User: How does a helical binder fit a surface that mixes an arginine-rich loop, exposed tryptophans and a cluster of acidic side chains? That is the problem posed by this Nudix hydrolase domain-containing protein.

The target sequence: MRWRTGRQKPTAGRRPRQAARTVVLSPEGEVFLFRSDNSEIGVHWSAPGGGLEPGESPIEGALRELHEETGWTDLRPGPLLCTWEHDFTWHGTPVRQHEHIFLTHGPRREPGDVAAVHRVDGILGWRWWTSAELAAPDVAPLWPPNLADLLAAVRAAAPDPIEPVQLGYVPNRAPSEGA

The starting 94-residue minibinder: MDFSEPTYENYKRLAKFLSELMEELKEKDIKGEFDEELFKKYKDYVELLADHYEELADKISDEKLNEAKFALDDAIVDGYDFYRANKKRKIRNQ

The two are predicted to dock like this:
Amino acid sequence: MRWRTGRQKPTAGRRPRQAARTVVLSPEGEVFLFRSDNSEIGVHWSAPGGGLEPGESPIEGALRELHEETGWTDLRPGPLLCTWEHDFTWHGTPVRQHEHIFLTHGPRREPGDVAAVHRVDGILGWRWWTSAELAAPDVAPLWPPNLADLLAAVRAAAPDPIEPVQLGYVPNRAPSEGA
Amino acid sequence: MDFSEPTYENYKRLAKFLSELMEELKEKDIKGEFDEELFKKYKDYVELLADHYEELADKISDEKLNEAKFALDDAIVDGYDFYRANKKRKIRNQ
């Protein structure tokens, strides 16, 4: 299904969109991320999540998306890790997305039988990332870009929770040079 | 209702009508009732709204054109989010 989007002016406002996600940490501190490709941003990696449905709170949306996109029905979103806003093009329409990102812990494992959901959500692949990979200077675009720093703060504070980090609006980075 | 003339007033009326159609679609969908005929009607009217937007682009102020683009964007995003939520719900219910 494809809609006509009409002519885009550079100064046009962006339609607000609400989303929620859950970062899943393994016992060794690895993070489960999905690979996606966006027409404005390009290839990027993000935690399980997506747009809220009518009437959902952020944690309810995060829970639903976690289960749909991984099949891991034994996990629930834990404490709020961060919020942020960022811009991208959602199916031809420029949006400003506000995200609530929750944290939970779970074993390193593969997603269940979720290929049909991945096709609907445009998920191209998945992997577990080590903390070293997240912190690499040439890291692929992450949502949010400072995920490595956030998780380092989580490790430093453990077993105590951190205060949620409100990042505010984060501008898109310039595309990195290809390797 | 007749939205066929590409006037700014008809554009606003059509945008409001689309918002109301989407509310009806969502209410039915929460009850497990995907009204395929109504969604087709919604899609057809979004195309008409897009056609009107293009016709108006050089005929109204930049401020009004920005407001019109926002309304078109709302209709498109709501339609796509609704469609995707419905498809995922069907997968869950298999």

Model: It has to balance charge pairing with close packing. All structures and binding effects here are computed predictions, not experimental findings. Each round is compared with the parent sequence, meaning the best design so far, and all mutations are in the binder.

User: The first round pairs Asp62Trp with Ile91Val in helix 3. Asp62 forms a salt bridge with target Lys9, and Ile91 rests on target Ala116 and Val117. Which way does predicted binding move?

Model: Sharply downward, so the parent sequence stays. The variant has no reliable pose. Losing a charge pair and shortening a hydrophobic side chain could both contribute.

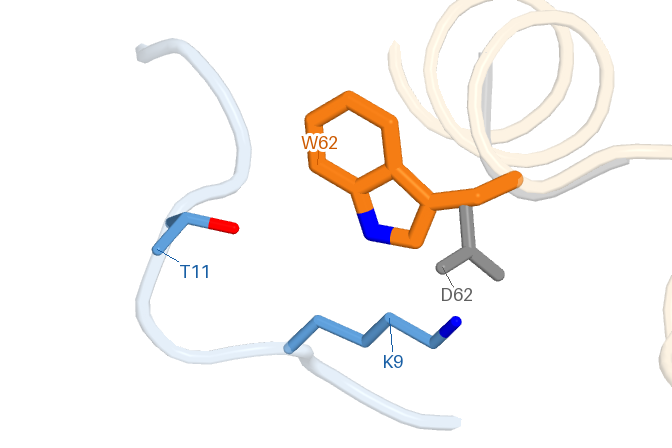
Asp62Trp laid onto the parent's pose near target Lys9 and Thr11, with the old side chain gray, the new one orange and target residues blue. The close-ups each come from a single predicted structure, whose polar contacts are dashed; the text follows the consensus of the predictions, so the two can differ.

User: Take Asp62Tyr with Ala85Arg, where Ala85 grazes target Glu53. Does predicted binding drop?

Model: Yes, steeply, and the pose is again uncertain. Both rounds remove the acid facing target Lys9, which suggests it matters here, though neither isolates it.

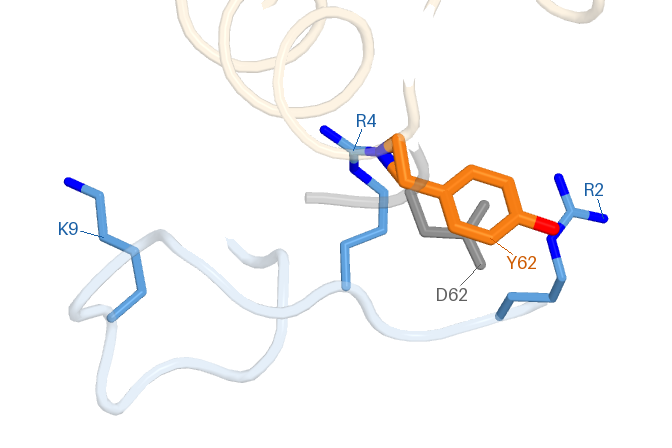
Asp62Tyr with target Arg2, Arg4 and Lys9.

User: Lys43 in helix 2 touches target Met1 and Trp3, and Ile76 in helix 3 touches target Trp3 and Thr5. Is Lys43Trp with Ile76Tyr a predicted improvement?

Model: No, a step backward, with no dependable placement. Two larger rings may crowd the space around target Trp3.

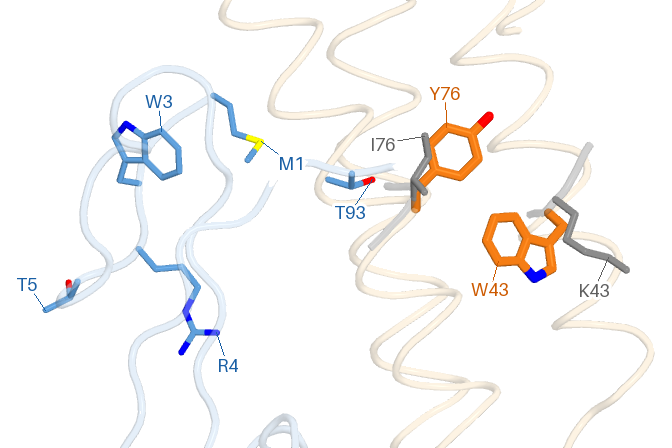
Lys43Trp and Ile76Tyr with target Met1, Trp3 and Thr5.

User: Lys26 in helix 1 lies against target Pro54, and Asp74 in helix 3 pairs with target Arg15. What happens with Lys26Glu and Asp74Ser?

Model: Predicted binding improves greatly, and this becomes the parent sequence. Both new residues only brush those partners, and binder Glu54 loses its salt bridge to target Arg4. The contacts don't explain the gain, and this round cannot assign it to either mutation.

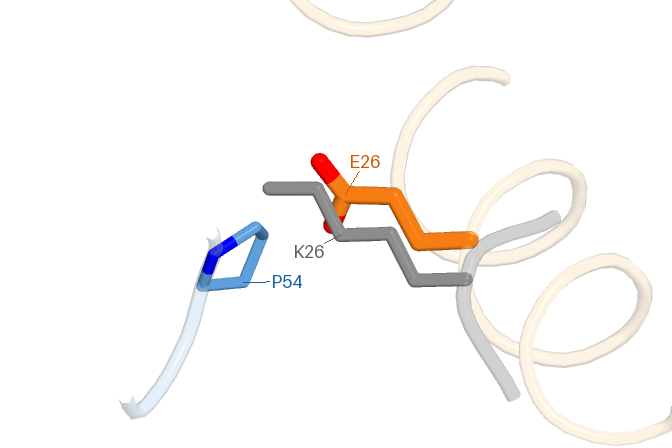
Lys26Glu beside target Pro54.

User: In helix 3, Asn66 grazes target Pro10, as Ser74 does target Arg15. In which direction do Asn66Gly and Ser74Ala take binding?

Model: Far downward in the prediction. Gly66 has no lasting contact, Ala74 still skims Arg15, and the binder shifts position. Glycine may loosen the helix, or the serine hydroxyl may matter.

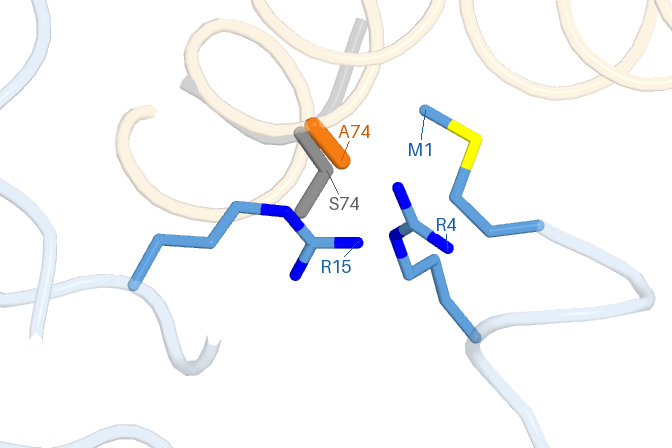
Ser74Ala with target Met1, Arg4 and Arg15.

User: Leu21 in helix 1 has no stable contact with the target. Does Leu21Ile lower predicted binding?

Model: No, it holds steady, and the parent sequence is kept. Ile21 makes no lasting contact either, so this conservative swap probably leaves the interface alone.

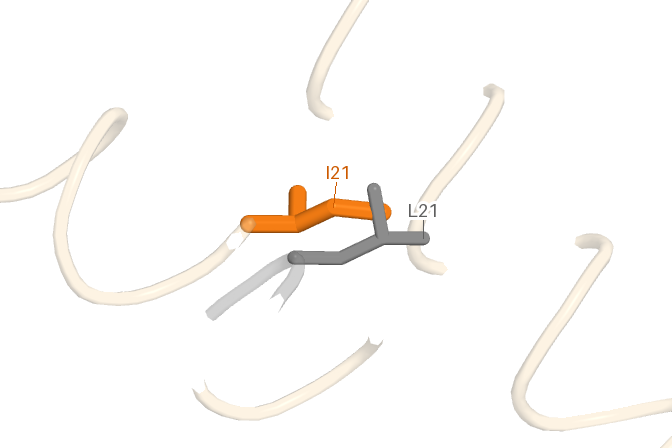
Leu21Ile, with no target residue near enough to draw.

User: In helix 3, Glu67 has no regular target partner, while Asp78 forms a salt bridge with target Arg15. Is Glu67Val with Asp78Gln expected to be better?

Model: No, it is predicted to be worse. Val67 stays unengaged, and Gln78 hardly reaches Arg15. A neutral amide probably cannot replace that charge pair, although valine also tends to suit helices less well.

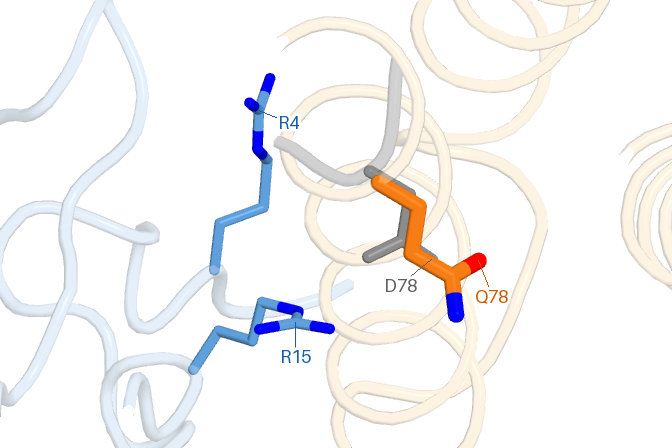
Asp78Gln with target Arg4 and Arg15.

User: What happens with Ser74Gln and Ala85Asn? Ser74 skims target Arg15, and Ala85 now sits against target Glu53.

Model: Modelled binding gets much weaker, and no trustworthy pose emerges. Either position may need a small side chain, but their effects cannot be separated.

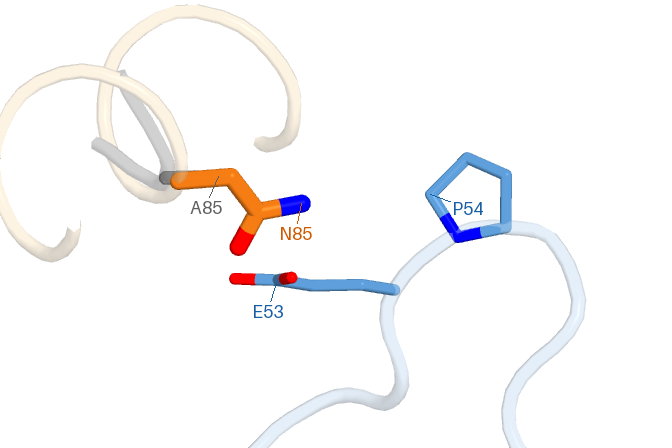
Asp-free view of Ala85Asn laid onto the parent's pose near target Glu53 and Pro54.

User: Asp81 forms a salt bridge with target Arg17, and Arg89 another with target Glu53. Where do Asp81Pro and Arg89Tyr send predicted binding?

Model: Steeply downward, with the placement unresolved. Both charges disappear, and proline, lacking a backbone amide hydrogen, probably disrupts helix 3.

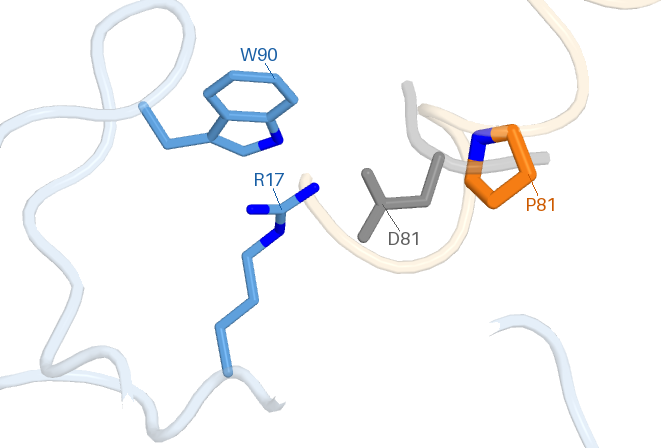
Asp81Pro laid onto the parent's pose near target Arg17 and Trp90.

User: Glu26 brushes target Pro54, and Arg92, near the end of helix 3, pairs with target Glu68. Does binding fall with Glu26Asp and Arg92Trp?

Model: No, it is predicted to stay about level, so neither is kept. Asp26 settles against Pro54, Trp92 lies across target His67, Glu68, Gly71 and Thr73, and binder Lys88 reaches target Val117. The added packing may just offset the lost salt bridge.

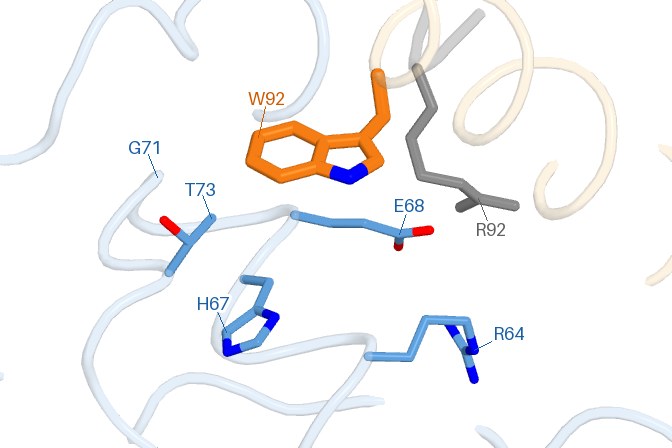
Arg92Trp with target His67, Glu68, Gly71 and Thr73.

User: Tyr83 in helix 3 has no persistent target contact in the parent sequence. Does Tyr83Ile improve on it?

Model: Yes, a predicted improvement, and it is carried forward. Ile83 nestles against target Trp3. In binder helix 2, Glu47 gains a backbone hydrogen bond to target Arg4, Ala50 meets that arginine, and Tyr53 meets target Gly6, although binder Arg84 stops packing against target Trp90 and Val120. The compact hydrophobic side chain may seat the indole better, drawing the target's loop along helix 2.

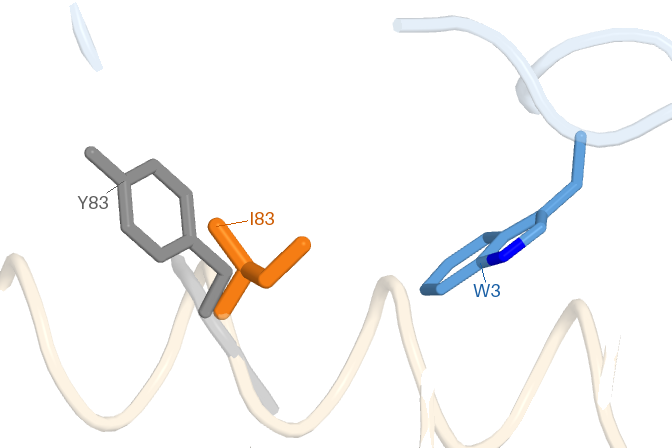
Tyr83Ile beside target Trp3.

User: Asp29 in helix 1 has no steady partner, and Ala57 in helix 2 touches target Arg7. What happens if we go with Asp29Phe and Ala57Val?

Model: Computed binding improves, giving a new parent sequence. Phe29 covers target Glu53 and Pro54, while Val57 stays on Arg7. Binder Ile30 reaches target Pro54 and Gly55, and binder Glu47 gains a salt bridge to target Arg4, though binder Arg89 loses its own to Glu53. An aromatic ring against proline is a plausible source of the gain, but valine may share the credit.

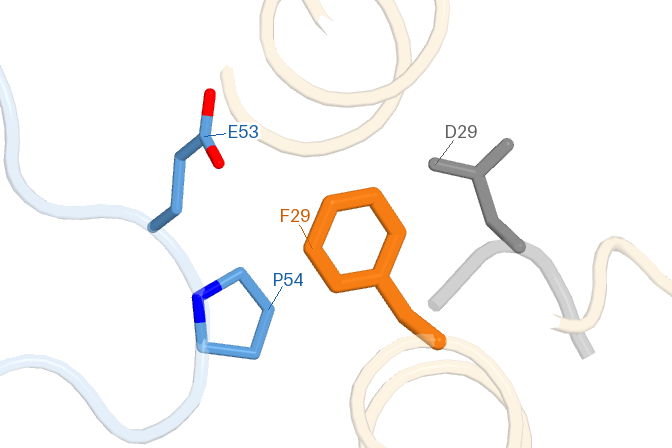
Asp29Phe with target Glu53 and Pro54.

User: Ser74 still only grazes target Arg15. Which way does binding go with Ser74Asp alone?

Model: Downward: predicted binding deteriorates, so serine stays. Asp74 restores the salt bridge to Arg15, but binder Glu47 and Asp51 both lose theirs to target Arg4. One local charge pair may pull the interface away from a better overall fit. This suggests that serine contributes to the earlier gain with Lys26Glu.

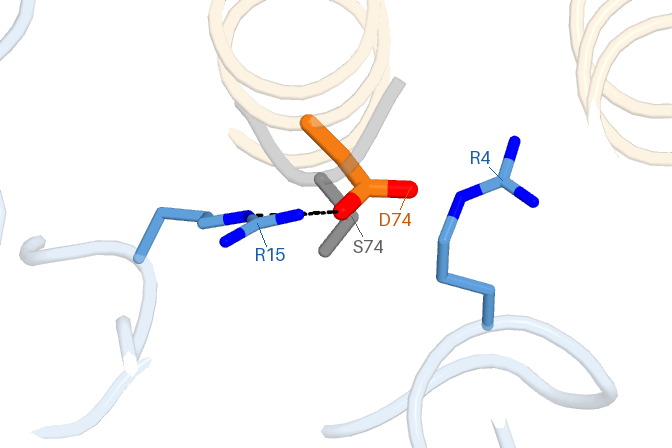
Ser74Asp with target Arg4 and Arg15.

User: Consider Lys43Arg with Ala85Arg. Lys43 lies on target Met1 and Trp3, and Ala85 on target Glu53. Does predicted binding drop?

Model: Yes, by a lot. Arg43 keeps Trp3 and adds a backbone hydrogen bond to it, but leaves Met1. Arg85 touches target Glu53 and Pro54 without forming a salt bridge, and binder Ile83 comes off Trp3. The bulkier side chains may disturb the existing fit, with either one responsible.

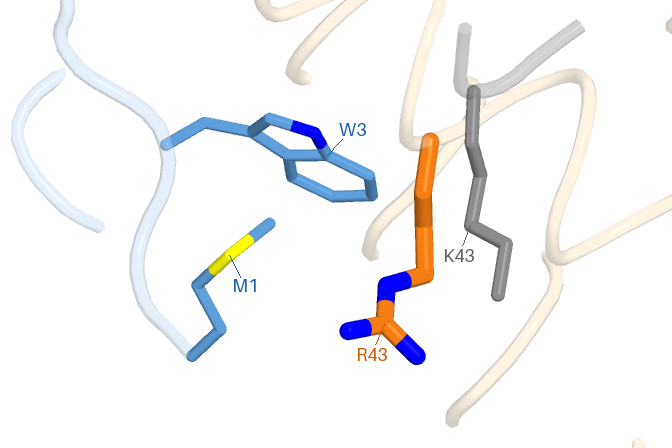
Lys43Arg with target Met1 and Trp3.

User: Phe29 covers target Glu53 and Pro54, while Val77 in helix 3 sits among target Arg15, Trp90 and Thr93. Are Phe29Tyr and Val77Arg predicted to help?

Model: No, a large step backward. Tyr29 adds a hydrogen bond to Glu53, but Arg77 brings positive charge close to target Arg15 and Arg17. The binder moves, and its Lys43 loses target Met1 and Trp3. Repulsion is the likeliest cause, though it is not isolated.

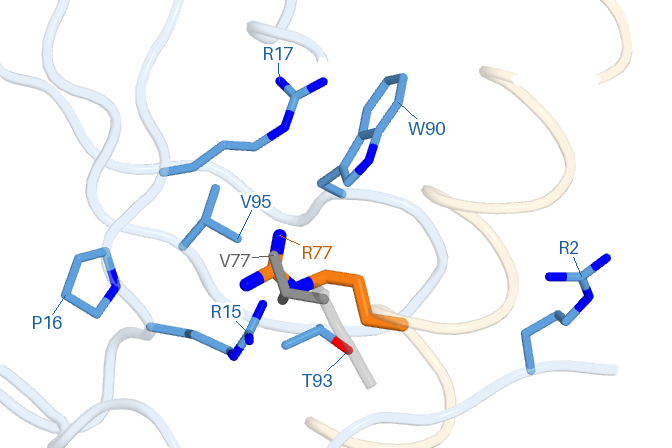
Val77Arg with target Arg15, Arg17, Trp90 and Thr93.

User: Phe70 in helix 3 lies along target Gly13, Arg14, Arg15 and Pro16. What does Phe70Tyr do to binding?

Model: Nothing really; the prediction is roughly unchanged, and phenylalanine stays. Tyr70 touches the same residues, suggesting that the ring does the work and the hydroxyl adds little.

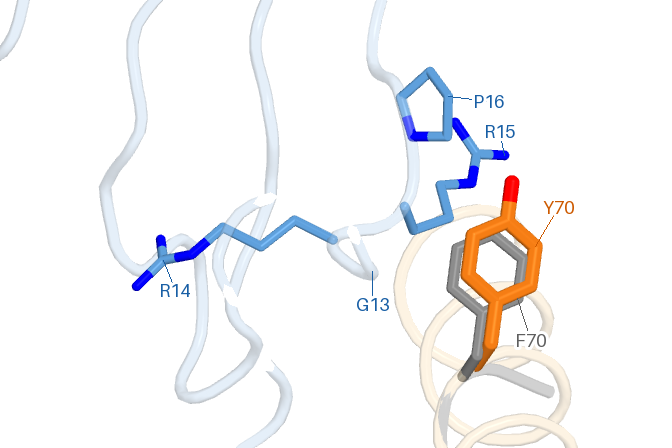
Phe70Tyr along target Gly13 to Pro16.

User: With Phe70 on that stretch and Ser74 skimming target Arg15, which way do Phe70Thr and Ser74Gln move predicted binding?

Model: Far downward. Thr70 keeps only a faint touch on Arg15, while Gln74 packs against that arginine and hydrogen-bonds to it. Losing the ring's broad surface probably hurts, but both variants containing Gln74 fare badly, so glutamine may contribute.

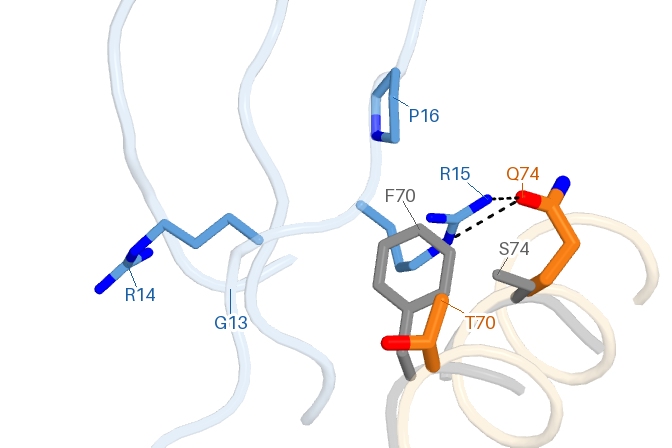
Phe70Thr and Ser74Gln with target Gly13 to Pro16.

User: Which design ranks highest overall?

Model: The one carrying Lys26Glu, Asp29Phe, Ala57Val, Asp74Ser and Tyr83Ile. It is predicted to bind far better than the start, with a confidently modelled interface.

Its sequence: MDFSEPTYENYKRLAKFLSELMEELEEKFIKGEFDEELFKKYKDYVELLADHYEELVDKISDEKLNEAKFALDSAIVDGYDFIRANKKRKIRNQ

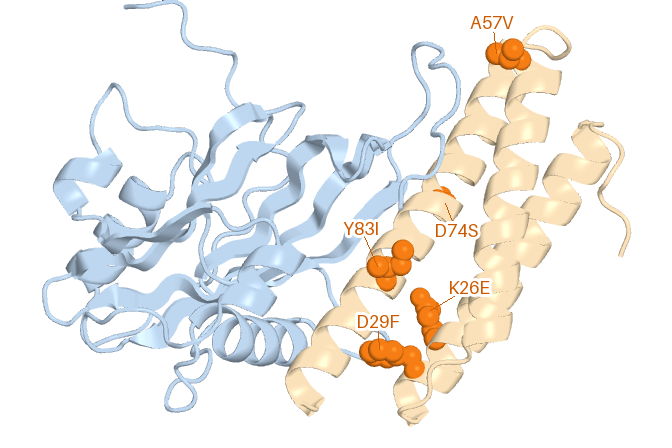
The whole final complex, with the target pale blue, the binder pale orange and side chains that differ from the start as orange spheres.

User: What does this target want from a binder?

Model: The predictions favor close hydrophobic packing bordered by complementary charges. Target Trp3 is surrounded by binder Lys43, Val46, Ile76, Tyr80 and Ile83, with isoleucine preferred over tyrosine at 83. Either phenylalanine or tyrosine at binder position 70 suits target Gly13 to Pro16. Binder Val77 offers an uncharged surface to target Arg15 and Trp90, and binder Phe29 and Ile30 cover target Pro54.

Binder acids meet the target's arginines: Glu47 and Asp51 pair with Arg4, Glu54 with Arg7, Asp78 with Arg15, and Asp81 with Arg17. Binder Arg84, Lys88 and Arg92 face the target's acidic patch of Glu65, Glu68 and Asp121. Yet binder position 74 favors serine over a salt-bridging aspartate, so an extra charge pair must be judged by the whole interface.

Less certainly, because these mutations come in pairs, the predictions favor avoiding positive charge at binder position 77, added bulk at 43, 76 and 85, loss of the ring at 70 or the acid at 78, and glycine or proline within helix 3.